User: The target is Cupin, from the Terrabacteria group, and a 64-residue minibinder is being changed against it.
Target sequence: MPVNKREDRPLTQMMVGVQRRTMLWGNSMLLAEIHIEPGGEVPLHDHPYEQIGYCIEGTFDFDIGEETHHIEAGGSWVVPSNVPHRAVATSKCFLVEVWSPARDDYKN
Starting binder sequence, the first reference: VPADLSPEEEERRRQERHARYKALELERKGRLLAAGKLGPERRRRVEEIFAVIADPEFVWTDFI

Predicted structure:
Amino acid sequence: MPVNKREDRPLTQMMVGVQRRTMLWGNSMLLAEIHIEPGGEVPLHDHPYEQIGYCIEGTFDFDIGEETHHIEAGGSWVVPSNVPHRAVATSKCFLVEVWSPARDDYKN
Amino acid sequence: VPADLSPEEEERRRQERHARYKALELERKGRLLAAGKLGPERRRRVEEIFAVIADPEFVWTDFI
Repeated sequence: MPVNKREDRPLTQMMVGVQRRTMLWGNSMLLAEIHIEPGGEVPLHDHPYEQIGYCIEGTFDFDIGEETHHIEAGGSWVVPSNVPHRAVATSKCFLVEVWSPARDDYKN
Repeated sequence: VPADLSPEEEERRRQERHARYKALELERKGRLLAAGKLGPERRRRVEEIFAVIADPEFVWTDFI
């Protein structure tokens, strides 16, 4: 599926105040929208997927490894494979993220 | 860099790390709640998140 529209993709409840919309994937990468309500958070974790993201809207505090970063709209990041990370939205966030390899658990 | 671990061994080590992360998150939230500095809406959100991650049935691998 080479192209998709947001209205054709389901919104999935992840954790409290966090929703994902997987848009599409190829052999190597998966792209999704991440929506975070104010105060919503992704607790500290790691995974084998390298992850790159871009903040479309909002602000959040982002722990990547030993460092804490404040991300605003226009900001971007990379989380290398197996690096612990944690996010807390300080306002309503809309993010776009890509994982490589294309994580199977997000293919819906 | 030692890369002799099988995928199975790597996953086991990752699960051990996640058990540690869970404990850290629960401790952090417990301290936030005990401090009494959160407004009602923030407190409710933190309590809700605490309950979810403390549930032994919660699958830690669903994270982003």
Reply: Everything said here about structure or binding is a prediction model's reading of the interface; none of it was measured in a lab.

User: First mutant: does I64->L reduce the binder's affinity for the target?
Reply: No, predicted affinity seems steady, so the reference stays as it is. I64 sits in the binder's C-terminal loop, against the target's M14, I34, V42 and W99, and its backbone hydrogen-bonds to the target's H45, H47 and H85. L64 keeps most of that. It gives up M14, touches Y106, and holds all three backbone bonds while adding one to Y106. The two side chains are equally greasy and alike in size, which probably explains the tie.

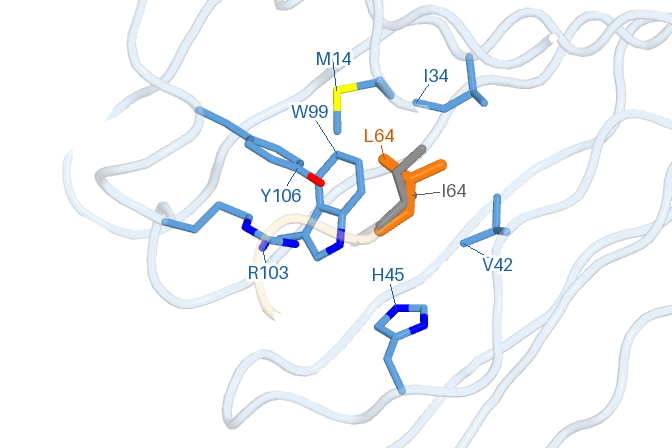
I64->L in close-up, with the old side chain gray, the new one orange and the target's residues blue, among them M14, V42, W99 and Y106. Only one of the repeated predictions is pictured each time, with dashes for its possible hydrogen bonds; the description keeps to bonds found in a majority of the models.

User: Is R45->V something I'd regret ordering, binding-wise?
Reply: No, it is predicted to improve binding, and V45 is carried into the reference. R45, on the binder's second helix, lies against the target's V16 and G39 and forms a salt bridge with the target's E37. V45 loses that bridge but still covers V16 and G39, and reaches G40 as well. A compact hydrophobic side chain probably suits this valine-and-glycine surface better than a long charged one. The binder's R42 also shifts, now resting on the target's G39 and V88.

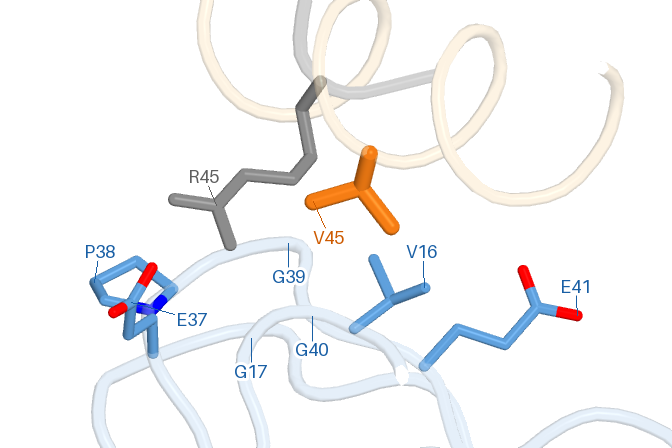
R45->V in close-up, beside the target's V16, E37, G39 and G40.

User: Is binding to the target preserved in the V46->A mutant?
Reply: No, it's predicted to be far weaker, and the reference keeps V46. This residue is next door on the second helix, yet neither the valine nor the alanine has a steady contact with the target. The visible losses are on the first helix, where the binder's E25 lets go of the target's P43 and the backbone of L44. The contacts don't explain this directly. One possibility is that V46 supports the binder's own fold, which a smaller side chain would do less well.

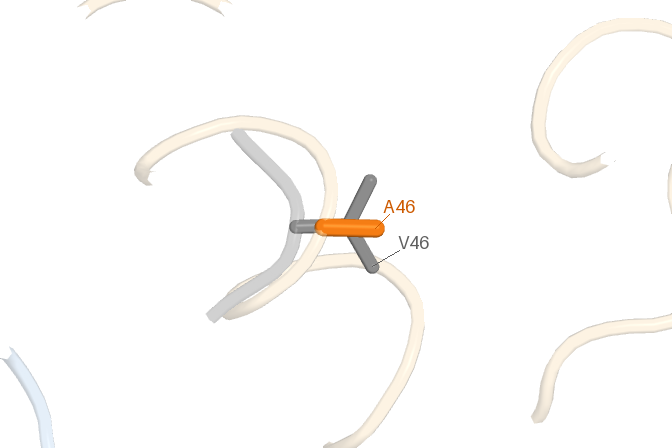
V46->A in close-up, with no target residue near enough to be drawn.

User: True or false: the R28->Q mutant would outperform the reference in binding the target.
Reply: False, it is predicted to underperform by a wide margin, so R28 stays. R28 is on the binder's first helix, lying along the target's R86 despite their matching charges. With Q28 the model no longer settles on a placement, so there are no new contacts to compare. Glutamine is polar but uncharged, so the positive charge may matter here, though the contacts seen so far don't show why.

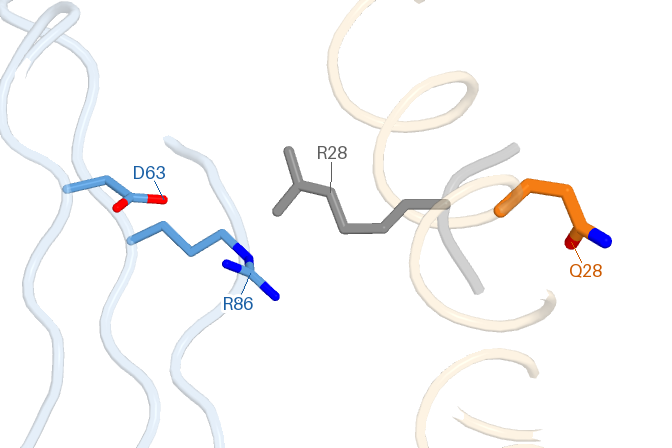
R28->Q in close-up, laid onto the earlier design's pose, with the target's D63 and R86.

User: Good or bad for binding: R28->A, at the same position?
Reply: Bad, and again by a large predicted margin; the reference is unchanged. A28 removes both the charge and the length of R28, and it too is left without a trustworthy placement. Relieving the crowding with the target's R86 would have seemed helpful, but neither a neutral polar side chain nor a tiny one is tolerated in the predictions. The contacts still don't say what R28 contributes.

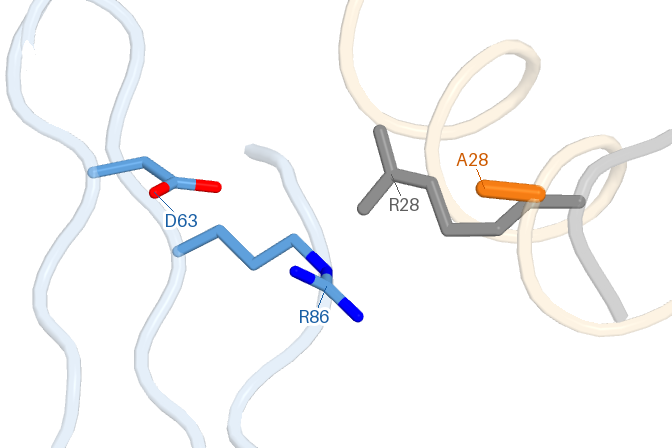
R28->A in close-up, laid onto the earlier design's pose, with the target's D63 and R86.

User: Now three replacements together, K29->L, W60->I and I64->F: do they reduce the binder's affinity for the target?
Reply: No, predicted affinity seems to increase, and all three join the reference. On the first helix, K29 had a salt bridge with the target's E41, while L29 only grazes it. In the C-terminal loop, W60 covered the target's P43, L44 and H45 and bonded to the backbone of L44; I60 keeps only P43. F64 holds on to the target's M14, V42, P43 and H45 and adds M15 and V18. Elsewhere, the binder's R28 now forms a salt bridge with the target's E41. The broader hydrophobic contact of F64 is a plausible contributor, but nothing here separates the three.

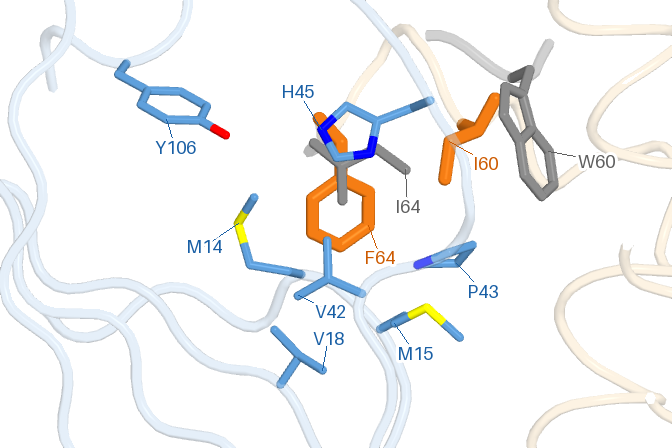
W60->I and I64->F in close-up, around the target's M14, M15, V18, V42, P43 and H45.

User: Is F58->Y something I'd regret ordering, binding-wise?
Reply: Probably; binding is predicted to get far worse, so F58 stays. F58, in the loop after the second helix, lies against the target's M15. Y58 loses that and only brushes the target's P43. On the second helix, the binder's R42 also comes away from the target's G39, and I49 from E41. The added hydroxyl makes the ring more polar, which may be a poor match for the greasy methionine.

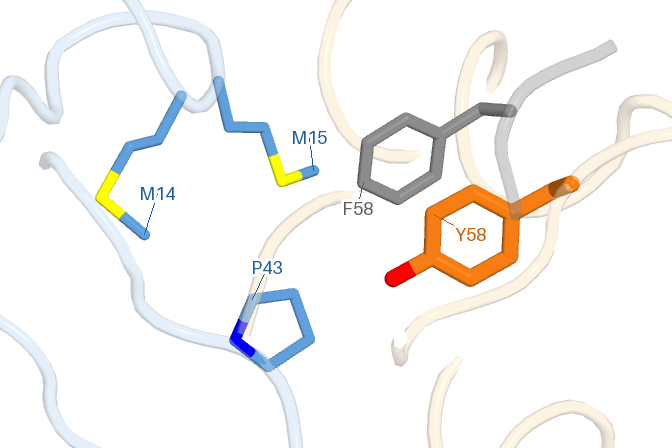
F58->Y in close-up, near the target's M14, M15 and P43.

User: Is binding to the target preserved in the mutant with L29->K, R42->D and I53->T?
Reply: No, it's predicted to be greatly reduced, and the reference keeps L29, R42 and I53. L29 barely meets the target's E41, R42 rests on G39, and I53 covers M15 and P43. None of the three new side chains gets a reliable placement. K29 merely restores the starting residue, while T53 would put a more polar group against the target's M15 and P43, and D42 reverses a charge. Any of these could matter, but the trio can't be untangled.

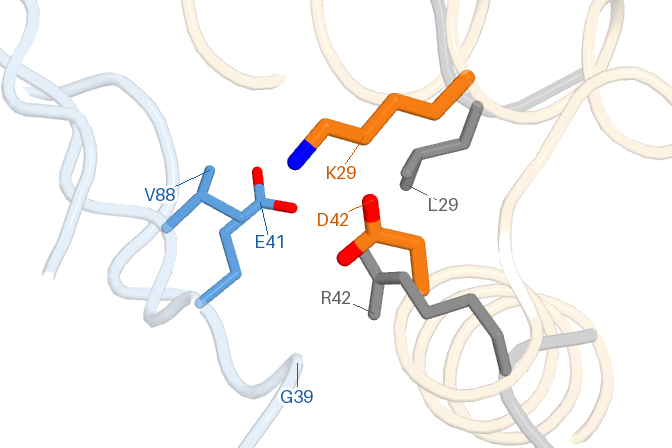
L29->K and R42->D in close-up, laid onto the earlier design's pose, with the target's G39, E41 and V88.

User: True or false: the E25->Y mutant would outperform the reference in binding the target.
Reply: False, it is predicted to underperform, plainly though not drastically, so E25 remains. E25, on the first helix, forms a salt bridge with the target's R86 and touches L44, although the target's acidic E41 is close by. Y25 turns to E41 instead, with a hydrogen bond, and covers P43. The binder's Y21 meanwhile loses its packing against the target's D46 and P84. Giving up the charge pairing with R86 probably costs more than the new contacts return.

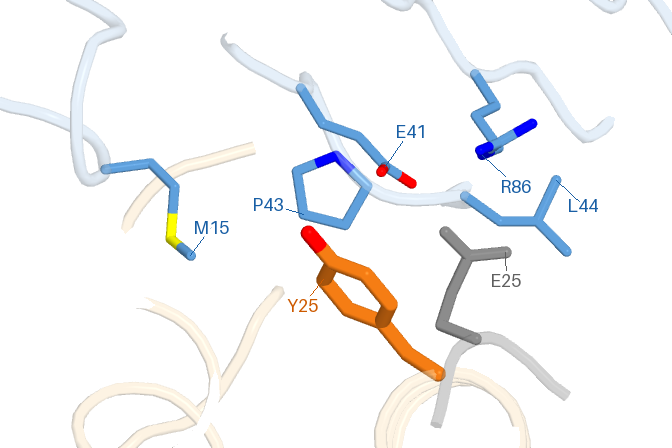
E25->Y in close-up, between the target's E41, P43, L44 and R86.

User: Good or bad for binding: R17->Y, E25->Y and I49->H together?
Reply: Bad, by a large predicted margin, and the reference holds. R17 forms a salt bridge with the target's D46 from the first helix, and I49 covers the target's M15, V16 and E41 from the second. E25 has its bridge to R86. All three new side chains lack a dependable placement. E25->Y was already predicted to hurt by itself; losing the positive charge facing D46, or the greasy side chain at 49, may add to that, but their shares are unknown.

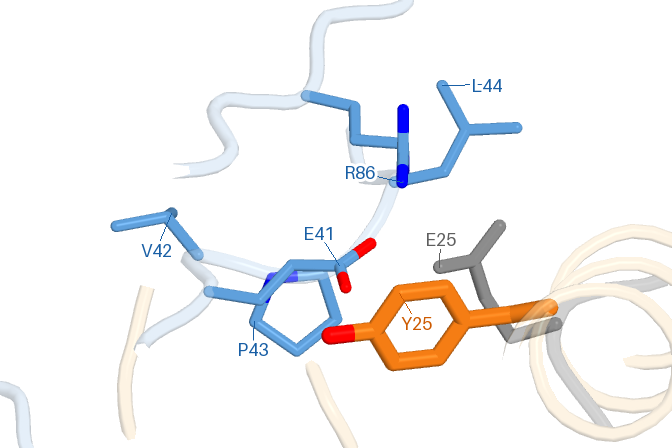
E25->Y from this triple mutant in close-up, with the target's E41, V42, P43, L44 and R86.

User: Do R17->S, R42->K and I60->P reduce the binder's affinity for the target?
Reply: Yes, predicted affinity seems to fall sharply, so none is kept. S17 only grazes the target's D46, where R17 had a salt bridge. K42 leaves the target's G39 and just reaches T90. P60 slips from the target's P43 to a light touch on L44 and H45. The binder's F64 gains a backbone hydrogen bond to the target's H47, evidently not enough to compensate. Serine has no charge to offer D46, a likely part of the loss, but the three replacements came as a set.

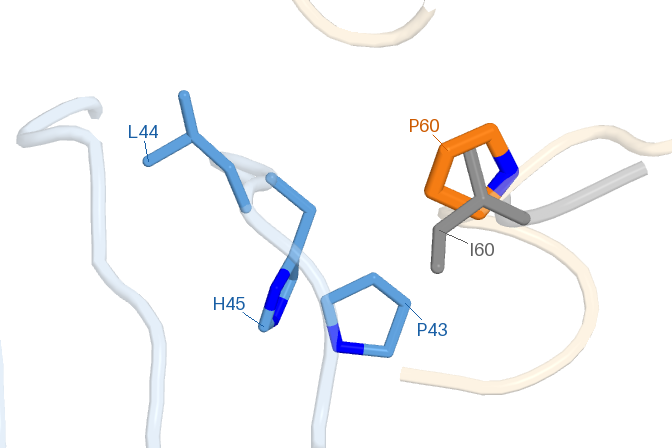
I60->P in close-up, beside the target's P43, L44 and H45.

User: Is E25->R something I'd regret ordering, binding-wise?
Reply: Probably; binding is predicted to become far worse, and the reference retains E25. R25 has no settled placement. The replacement swaps an acid that pairs with the target's R86 for a base of the same charge as R86, so repulsion is a reasonable inference. The target's E41 is also near and might have welcomed a positive charge, but that doesn't rescue the mutant in the prediction.

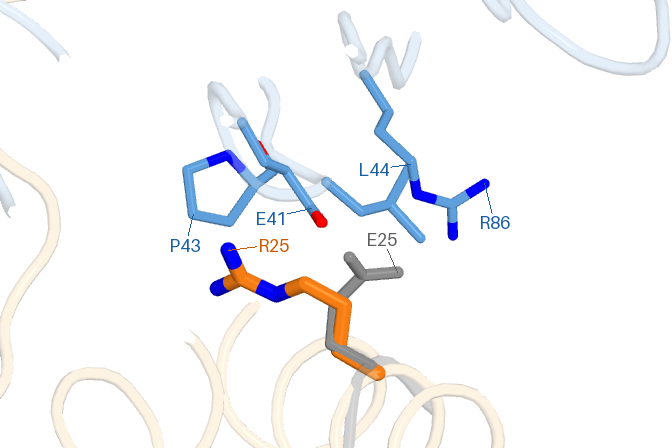
E25->R in close-up, laid onto the earlier design's pose, with the target's E41, P43, L44 and R86.

User: Is binding to the target preserved in the Y21->E mutant?
Reply: No, it's predicted to be much reduced, so Y21 stays. From the first helix, Y21 covers the target's L44, H45, D46 and P84 and hydrogen-bonds to D46. E21 can't be placed with any confidence. It loses the aromatic ring and brings a negative charge towards the target's acidic D46, and both changes probably count against it.

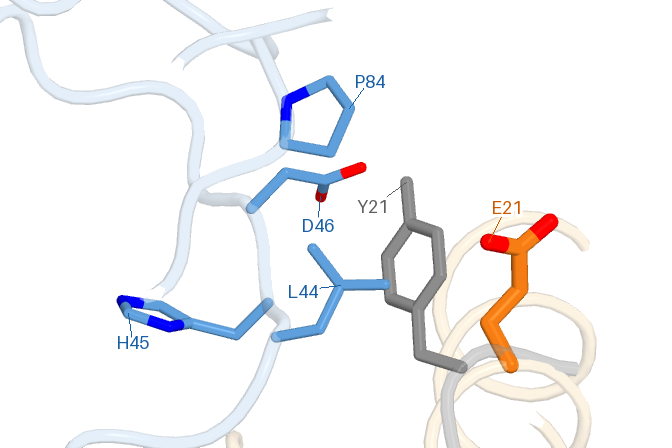
Y21->E in close-up, laid onto the earlier design's pose, with the target's L44, H45, D46 and P84.

User: True or false: the F63->A mutant would outperform the reference in binding the target.
Reply: True, it is predicted to outperform it, and A63 is carried forward. F63, in the C-terminal loop, touches the target's M14, and its backbone hydrogen-bonds to Y106. A63 does both as well, so the large ring seems dispensable here. The gain itself isn't explained by the contacts: the binder's E25, R42 and I49 each lose a packing contact, with the target's R86, G39 and E41 respectively.

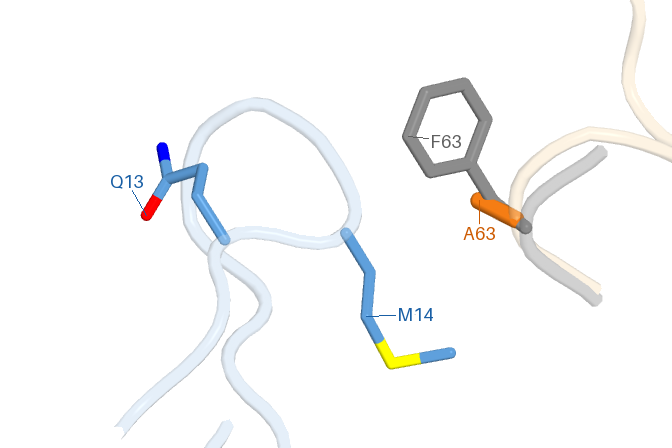
F63->A in close-up, with the target's Q13 and M14.

User: Good or bad for binding: F64->L?
Reply: Bad, with a large predicted loss; the reference keeps F64. F64 spreads over the target's M14, M15, V18, V42, P43 and H45. L64 keeps only V42, P43 and H45 from that group, though its backbone now bonds to Y106 as well as R103. The neighbouring A63 loses both its contact with M14 and its backbone bond to Y106. Leucine is smaller and not aromatic, so it probably fills this greasy patch less completely.

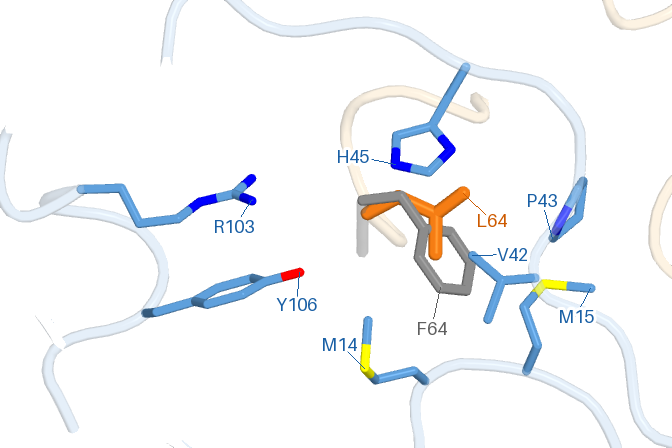
F64->L in close-up, among the target's M14, M15, V42, P43, H45, R103 and Y106.

User: Do R17->K, I49->N and I60->V reduce the binder's affinity for the target?
Reply: Yes, predicted affinity seems to drop a long way, and the reference is unchanged. K17 keeps the salt bridge with the target's D46, and V60 covers P43 and H45, which I60 only skimmed. N49 moves from the target's G40 to M15, and the binder's H18 loses its contacts with H45 and D46. The polar asparagine against a methionine is a plausible weak point, but the mutant doesn't isolate it.

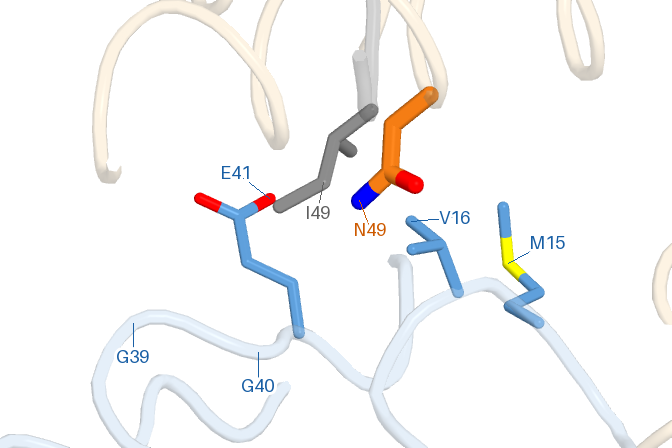
I49->N in close-up, near the target's M15, V16, G39, G40 and E41.

User: Which design comes out best overall?
Reply: The reference as it now stands, with K29->L, R45->V, W60->I, F63->A and I64->F. It is predicted to bind far better than the starting design.
Final binder sequence: VPADLSPEEEERRRQERHARYKALELERLGRLLAAGKLGPERRRVVEEIFAVIADPEFVITDAF

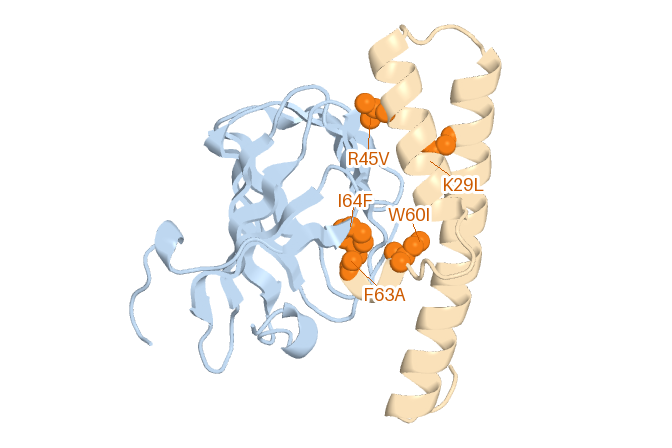
The whole final complex, with the target pale blue, the binder pale orange and the side chains that differ from the start as orange spheres.

User: So what does this target want from a binder?
Reply: The predictions favor a charged and aromatic first helix, a greasy second helix and a C-terminal loop ending in a large aromatic.

On the first helix, keep Y21 over the target's L44, H45, D46 and P84, and an acid at 25 to pair with R86; tyrosine there is predicted to be worse, and arginine far worse. Keep R28, since neither glutamine nor alanine replaces it; in the final model it bridges the target's E41. A positive charge at 17 suits D46, but every change there came in a group, so its weight is uncertain. R14 and H18 also bond to the backbone of D46, and were never varied.

On the second helix, a small hydrophobic residue at 45 suits the target's glycine strand better than arginine. I49 looks worth keeping greasy, though its polar replacements were never tried alone. V46 and F58 deserve caution: even mild changes there are predicted to cost a lot.

In the loop, phenylalanine at 64 is favored over leucine in the improved design, although leucine and isoleucine tied in the original one. Position 63 needs little side chain, as its backbone makes the bond to Y106. The best residues at 29 and 60 remain unsettled, because they changed only in company.

Above all, avoid placing a negative charge near the target's D46, a positive one at 25 facing R86, or a smaller side chain at 64 where the phenylalanine now fills the greasy patch.